# Replacing residues in a nanobody against a HicA toxin

The target is a HicA-family addiction module toxin from Candidatus Thiodiazotropha endoloripes.

Target sequence: MDYDELVARLEQSGNNTRCNDLKAWLEDAGFNLKQGKGNHFVITHPQIDGFTTGSFDCGHGTNKPVKKPYITKILNHIVKRYEEEIRNYLESKK

Starting nanobody, numbered sequentially along the chain: QVQLQESGGGLVQPGGSLRLSCAASGTILSRYETGWYRQAPGKERELVASIFGDGVPFYAESVEGRFTISRDNVKNTLYLQMNSLKPEDTAMYYCRDFYDGSWGQGTQVTVSS

The predicted pose of the binder on its target:
């Protein structure tokens, strides 16, 4: 998966992004997901100095949709904010 | 150990204002995303507003333009200014430390005529 594909998936998701899909997309882009209490996940990226952590909640149950405010937040304040770093990470995996 | 104490809730008429506070200890609010959630009876908790470590805010669509999140890094305190309150804003309001997902005890906001 490349950076432009990641952005396109998040932009198209609305309320349809499933928890497991979001986790997989973020992990493929080099993010680590720390599970906090309950269905809370903290997003870190070991390859980005000074990364400002973000988070999201999955719905209660198996593979529930992630609510749109989290998708919008992740897209605009994490994925787009660190575009160059994510592109560099994905290129380095080749 | 993270401890979060909300205050500032109460009963207010529609169109009124309230300011919520969340005093934190055992964490540094400016290091991580922190925010406010709310839970109305019979509903799941929902994100209302958050603020990133660098001060950039995020608002749920239902409150944008009416609520303002802020942080005082010296006092290690998170605030939520709520203006133009509506009956649908009635809920228990919680602050949350996003480092491990710890919750405060909550403060009740009731908007009723």

All structures and changes in binding described here were predicted by computer, not measured.

## Variant 1: Y99T

Y99T, in the binder's CDR3, rendered it neither more nor less potent in predicted binding. The backbone of Y99 had hydrogen-bonded to target K34, whereas threonine only grazed target V42, and binder F58 lost contact with target T72. Neither contact seemed essential, and the starting design was retained.

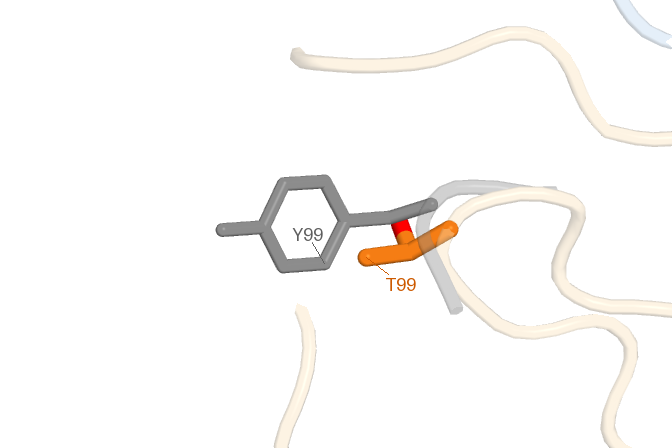
Y99T, with the old side chain gray and the new one orange; target residues, blue in close-ups, are too distant to be drawn here. Each close-up shows one of several predicted models, with close polar atoms joined by dashes; the text goes by what most predictions agree on, which may be fewer bonds.

## Variant 2: S50R and R96K

The variant combining S50R in CDR2 with R96K in CDR3 was one to drop, predicted to bind worse. S50 had lain just within reach of target K73, while R96 had engaged target H40 and formed a salt bridge with target D57. No reliable complex emerged. Arginine might have been repelled by K73, but the pairing left the cause open.

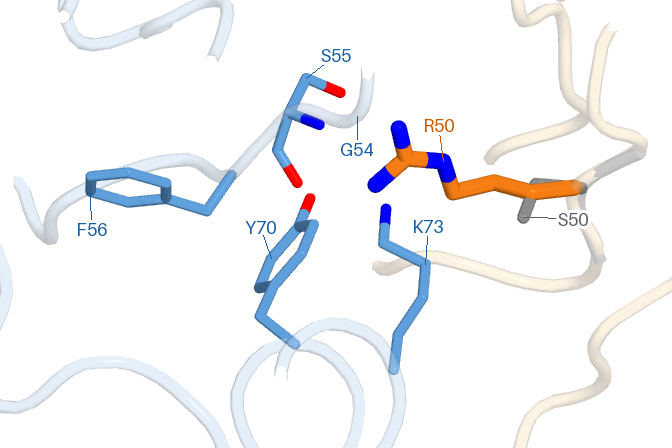
S50R near target S55, Y70 and K73, with the variant overlaid on the earlier pose.

## Variant 3: Y99I

Y99I was expected to leave the binder just as able to bind, and was not kept. Like threonine, isoleucine lost the backbone hydrogen bond to target K34 and only brushed target V42. With polar and nonpolar substitutes both tolerated, this side chain probably contributed little.

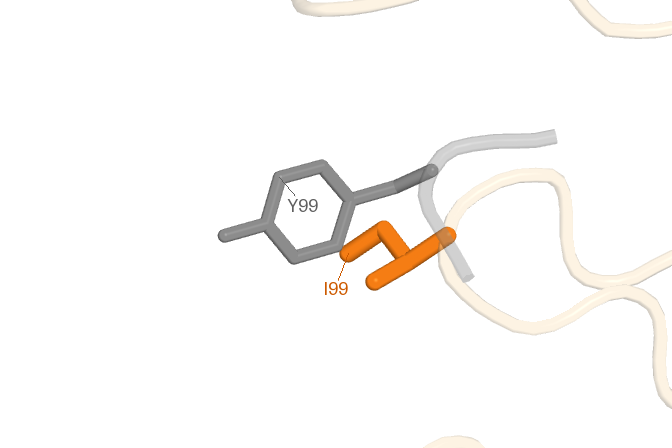
Y99I, with no target residue near enough to be drawn.

## Variant 4: F52E

The predicted affinity conferred by F52E, in CDR2, trailed that of the best design so far. F52 had packed against target T52, K73 and H77, and with glutamate the complex could not be modelled confidently. A nearby lysine might seem to invite an acid, but this site apparently needed the ring's nonpolar surface.

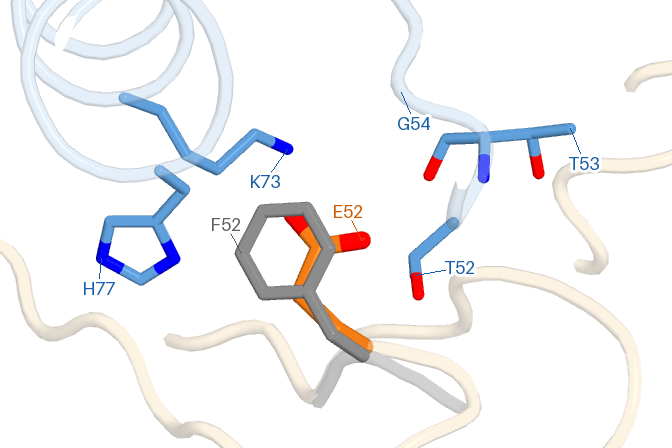
F52E beside target T52, K73 and H77.

## Variant 5: F98G

F98G, in CDR3, appeared to improve predicted binding and was carried forward. F98 had packed on target H40 and S55, its backbone hydrogen-bonding to H40. Glycine merely skimmed target V42, and binder Y37 lost its hydrogen bond to target Y70. These losses did not explain the gain; perhaps removing the ring relieved crowding or freed the loop.

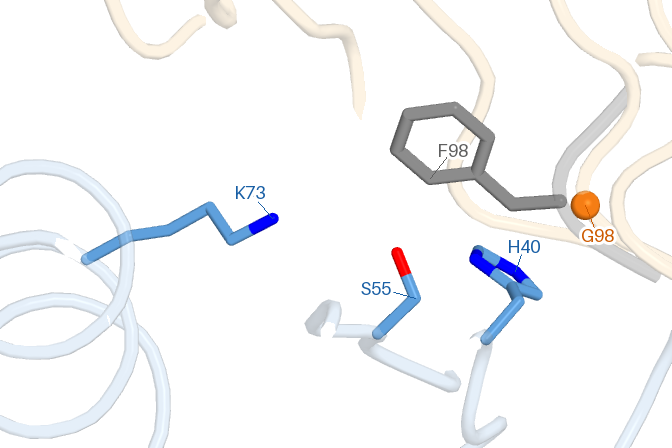
F98G near target H40, S55 and K73.

## Variant 6: G98K and S102I

The modelled effect of G98K with S102I, both in CDR3, was far weaker target engagement than in the best design so far. No credible pose was found. Lysine put bulk and positive charge where glycine had hardly touched the target, and isoleucine removed the hydroxyl of S102, which had hydrogen-bonded to target K37. Either could have been responsible.

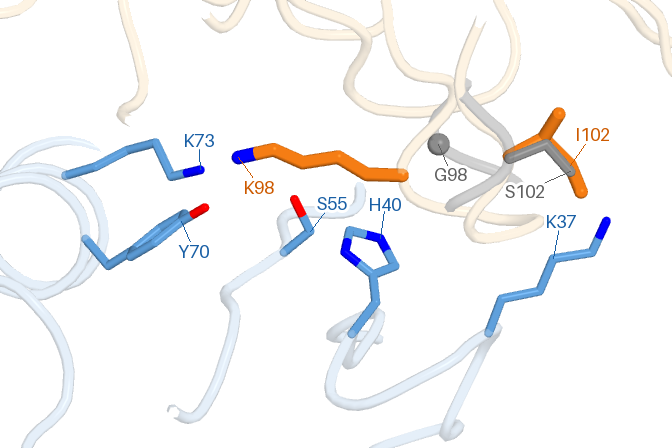
G98K and S102I near target K37, H40 and K73, overlaid on the earlier pose.

## Variant 7: F52Y and G53A

F52Y and G53A together rendered the binder less potent in the prediction and were set aside. Tyrosine kept the packing on target T52 and H77 but lost that on K73. Alanine, like glycine, scarcely reached target T52. Binder Y37 regained its bond to target Y70, yet the contacts pointed tentatively to the lost K73 packing as the greater influence.

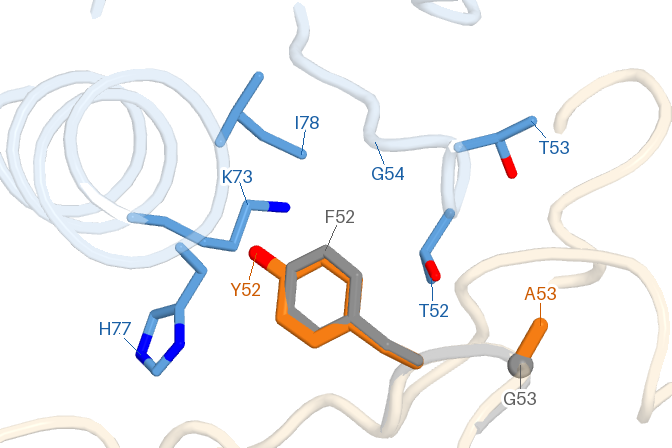
F52Y and G53A beside target T52, K73 and H77.

## Variant 8: S50L

The S50L variant was dropped, with weaker predicted binding. Leucine packed on target K73, which serine had only grazed. Binder E33 also gained packing on target S55, and binder Y37 bonded to target Y70. The added contacts did not account for the decline, though leucine may have crowded the lysine that formed a salt bridge with E33.

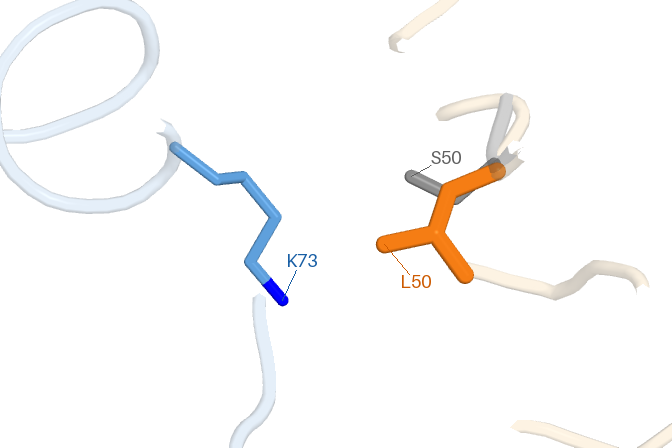
S50L beside target K73.

## Variant 9: F52R and F58Y

F52R with F58Y, both in CDR2, was expected to leave the binder much less able to bind. F58 had packed on target P69, T72, K73 and H77, sharing the last two with F52. The variant's placement was uncertain. Arginine near K73 was a plausible liability, but its effect could not be separated from the tyrosine's.

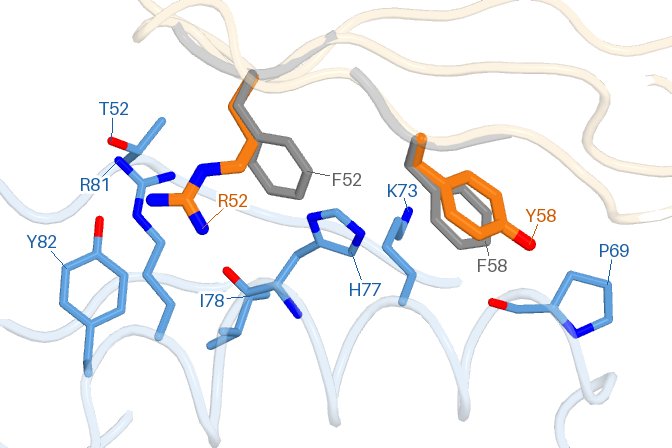
F52R and F58Y near target P69, K73, H77 and R81, overlaid on the earlier pose.

## Variant 10: Y32A and F58L

With Y32A in CDR1 and F58L, predicted affinity fell short of the best design so far. Position 32 made only marginal contact with target T53, before and after. Leucine retained target K73 and H77 but no longer covered P69 and T72, and binder E33 lost a hydrogen bond to target S55. These losses may have outweighed new contacts with target F51, H40 and K34, although neither replacement was isolated.

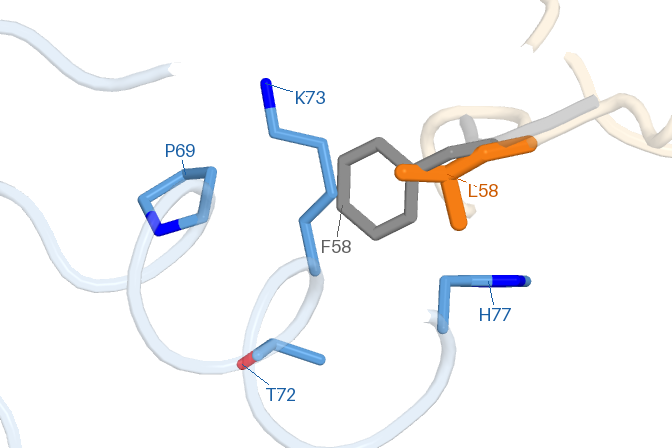
F58L beside target P69, T72, K73 and H77.

## Variant 11: R96K

R96K alone appeared to strengthen modelled binding and joined F98G in the best design so far. Lysine preserved arginine's hydrogen bond and packing with target H40 and its salt bridge to target D57. The backbone of binder G98 gained a hydrogen bond to H40, so the slimmer side chain perhaps let the loop settle. This cast suspicion on S50R in variant 2, although F98 had still been present then.

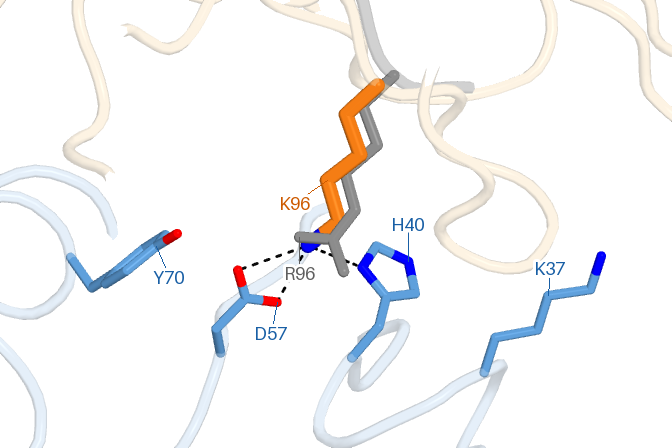
R96K near target K37, H40, D57 and Y70.

## Variant 12: F52W

Under F52W, predicted target engagement was greatly reduced. Phenylalanine by now packed on target T52, K73, H77 and I78, and tryptophan added target T53 and G54. Binder E33 and F58 gained contacts too. The larger ring may have strained the fit, but the contacts themselves offered no explanation.

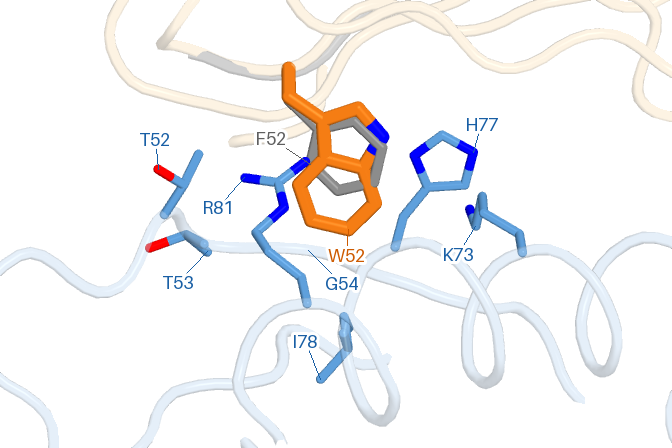
F52W among target T52, T53, G54, K73, H77 and I78.

## Variant 13: E33Y and F52Y

E33Y, in CDR1, combined with F52Y rendered the binder far less potent in the prediction, and no dependable pose emerged. E33 had packed on target G54 and K73, hydrogen-bonded to the backbone and side chain of target S55, and formed a salt bridge with K73. Tyrosine could not supply that charge, though the change to F52 may also have hurt.

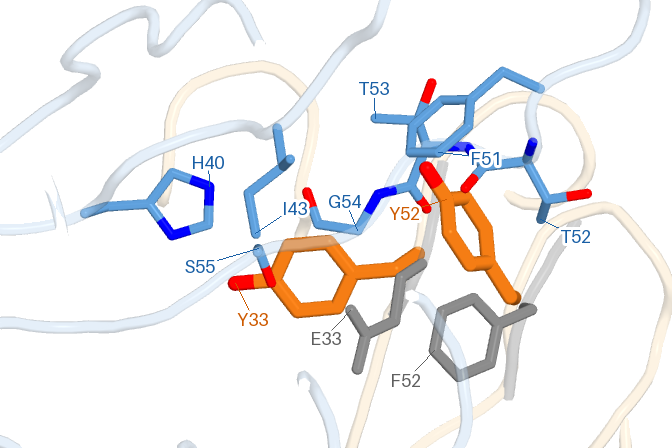
E33Y and F52Y near target T52, G54 and S55, overlaid on the earlier pose.

## Variant 14: F52Y

The variant with F52Y alone was another to drop, predicted to bind worse. Tyrosine held target T52 and H77 but lost K73 and I78, and new packing by binder L47 and F58 did not compensate. Even an added hydroxyl seemed to disturb the fit. This could explain variant 7, while the steeper fall in variant 13 suggested a further cost from E33Y.

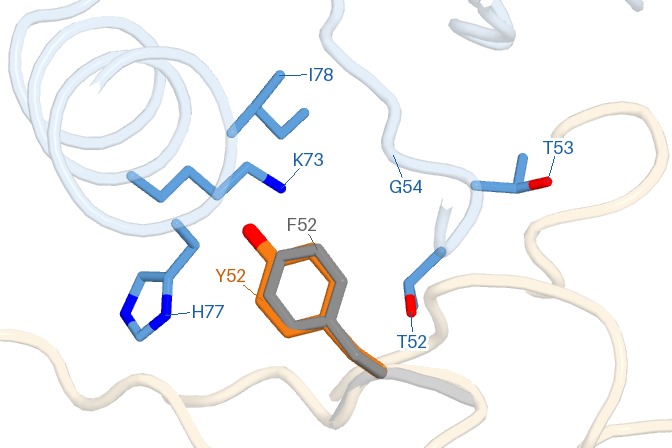
F52Y beside target T52, K73, H77 and I78.

## Variant 15: E33L and Y99D

E33L with Y99D was expected to leave the binder far less able to bind, and the pair gave no trustworthy complex. Leucine could form neither the salt bridge to target K73 nor side-chain hydrogen bonds to target S55. Y99 had only skirted target K34 and V42 and had tolerated earlier replacements, making E33L the likelier cause, though aspartate was never tested alone.

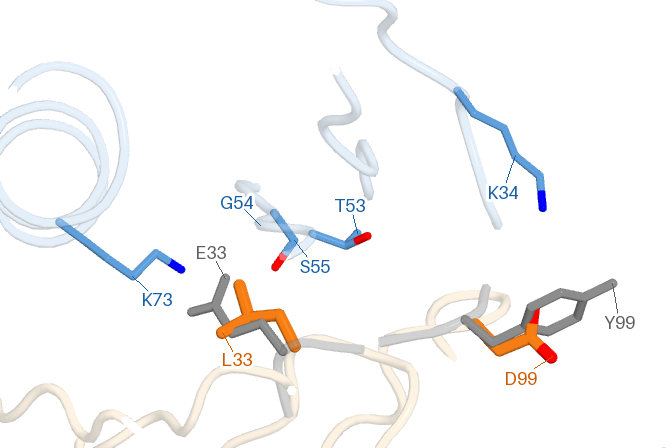
E33L and Y99D near target K34, S55 and K73, overlaid on the earlier pose.

## Variant 16: G98H

The computed affinity conferred by G98H lagged far behind that of the best design so far. Histidine kept glycine's backbone hydrogen bond to target H40, packed on H40 and S55, and hydrogen-bonded to S55. Other contacts appeared, while binder D100 lost its packing on target K37. Together with phenylalanine and lysine, this suggested that bulk was unwelcome here even when it added contacts.

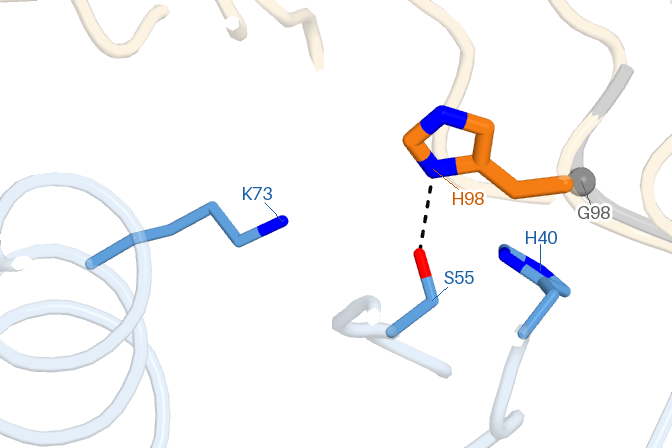
G98H near target H40, S55 and K73.

## Variant 17: G53A and K96N

G53A with K96N appeared to improve predicted binding, and both were kept. Where glycine had barely reached target T52, A53 packed on it and made a backbone hydrogen bond. Asparagine preserved the contacts with target H40 but gave up the salt bridge to target D57. Binder E33 gained backbone bonds to target T52 and T53 while losing some contact with S55 and K73, and binder E44 lost its salt bridge to target K67. A closer fit along T52 and T53 may have compensated, but neither replacement could be credited alone.

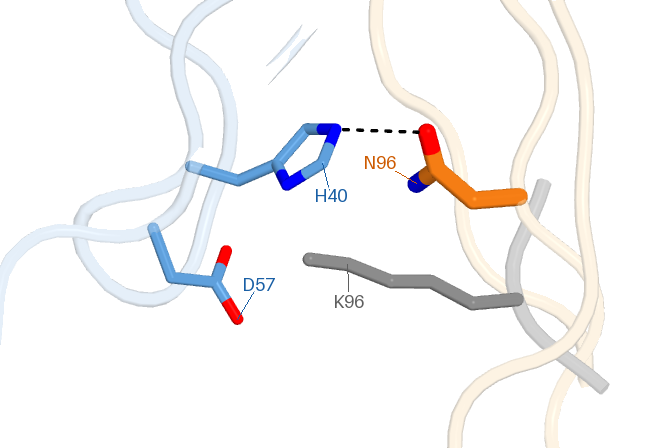
K96N beside target H40 and D57.

## Variant 18: V56G and P57T

With V56G and P57T in CDR2, modelled target engagement rose above that of the best design so far, and both were retained. V56 and P57 had only brushed target H77. G56 made no lasting contact, but the backbone of T57 hydrogen-bonded to H77. Binder E33 recovered its K73 packing and its bond to the S55 backbone, and bonded further to target T52. Adding glycine and removing proline may jointly have loosened the loop.

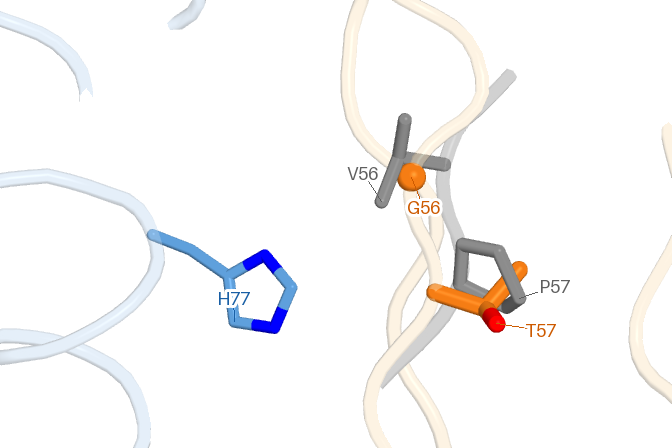
V56G and P57T beside target H77.

## What the target wants from a binder

The best design overall was variant 18, carrying G53A, V56G, P57T, R96N and F98G relative to the start. It was predicted to bind far better than the starting design, with a confidently modelled interface.

Final sequence: QVQLQESGGGLVQPGGSLRLSCAASGTILSRYETGWYRQAPGKERELVASIFADGGTFYAESVEGRFTISRDNVKNTLYLQMNSLKPEDTAMYYCNDGYDGSWGQGTQVTVSS

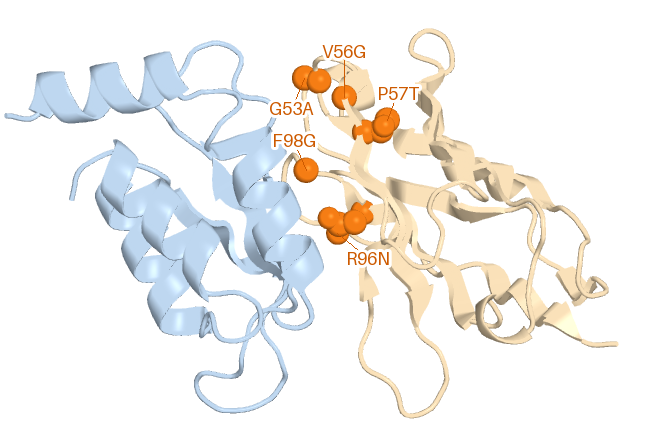
The final complex, with the target pale blue, the binder pale orange and side chains that differ from the start as orange spheres.

The predictions favored glutamate at binder position 33, pairing with target K73 and hydrogen-bonding to target S55. Phenylalanine was preferred at 52, against target T52, K73 and H77, and, on less direct evidence, at 58, along the target helix from P69 to H77. Around these, A53 and the G56 and T57 pair accompanied backbone bonds to target T52 and H77.

In CDR3, the predictions favored glycine at 98 and a polar side chain at 96 that engaged target H40, with or without a charge. Position 99 was tolerant. Untested supporting contacts came from binder Y37 and L47 on target Y70, and from salt bridges joining binder E44, R45 and D54 to target K67, D57 and R81, respectively.

The predictions argued against removing the acid at 33, putting charged or larger residues at 52, and adding bulk at 50 or 98. Extra contacts alone were a poor guide to predicted affinity.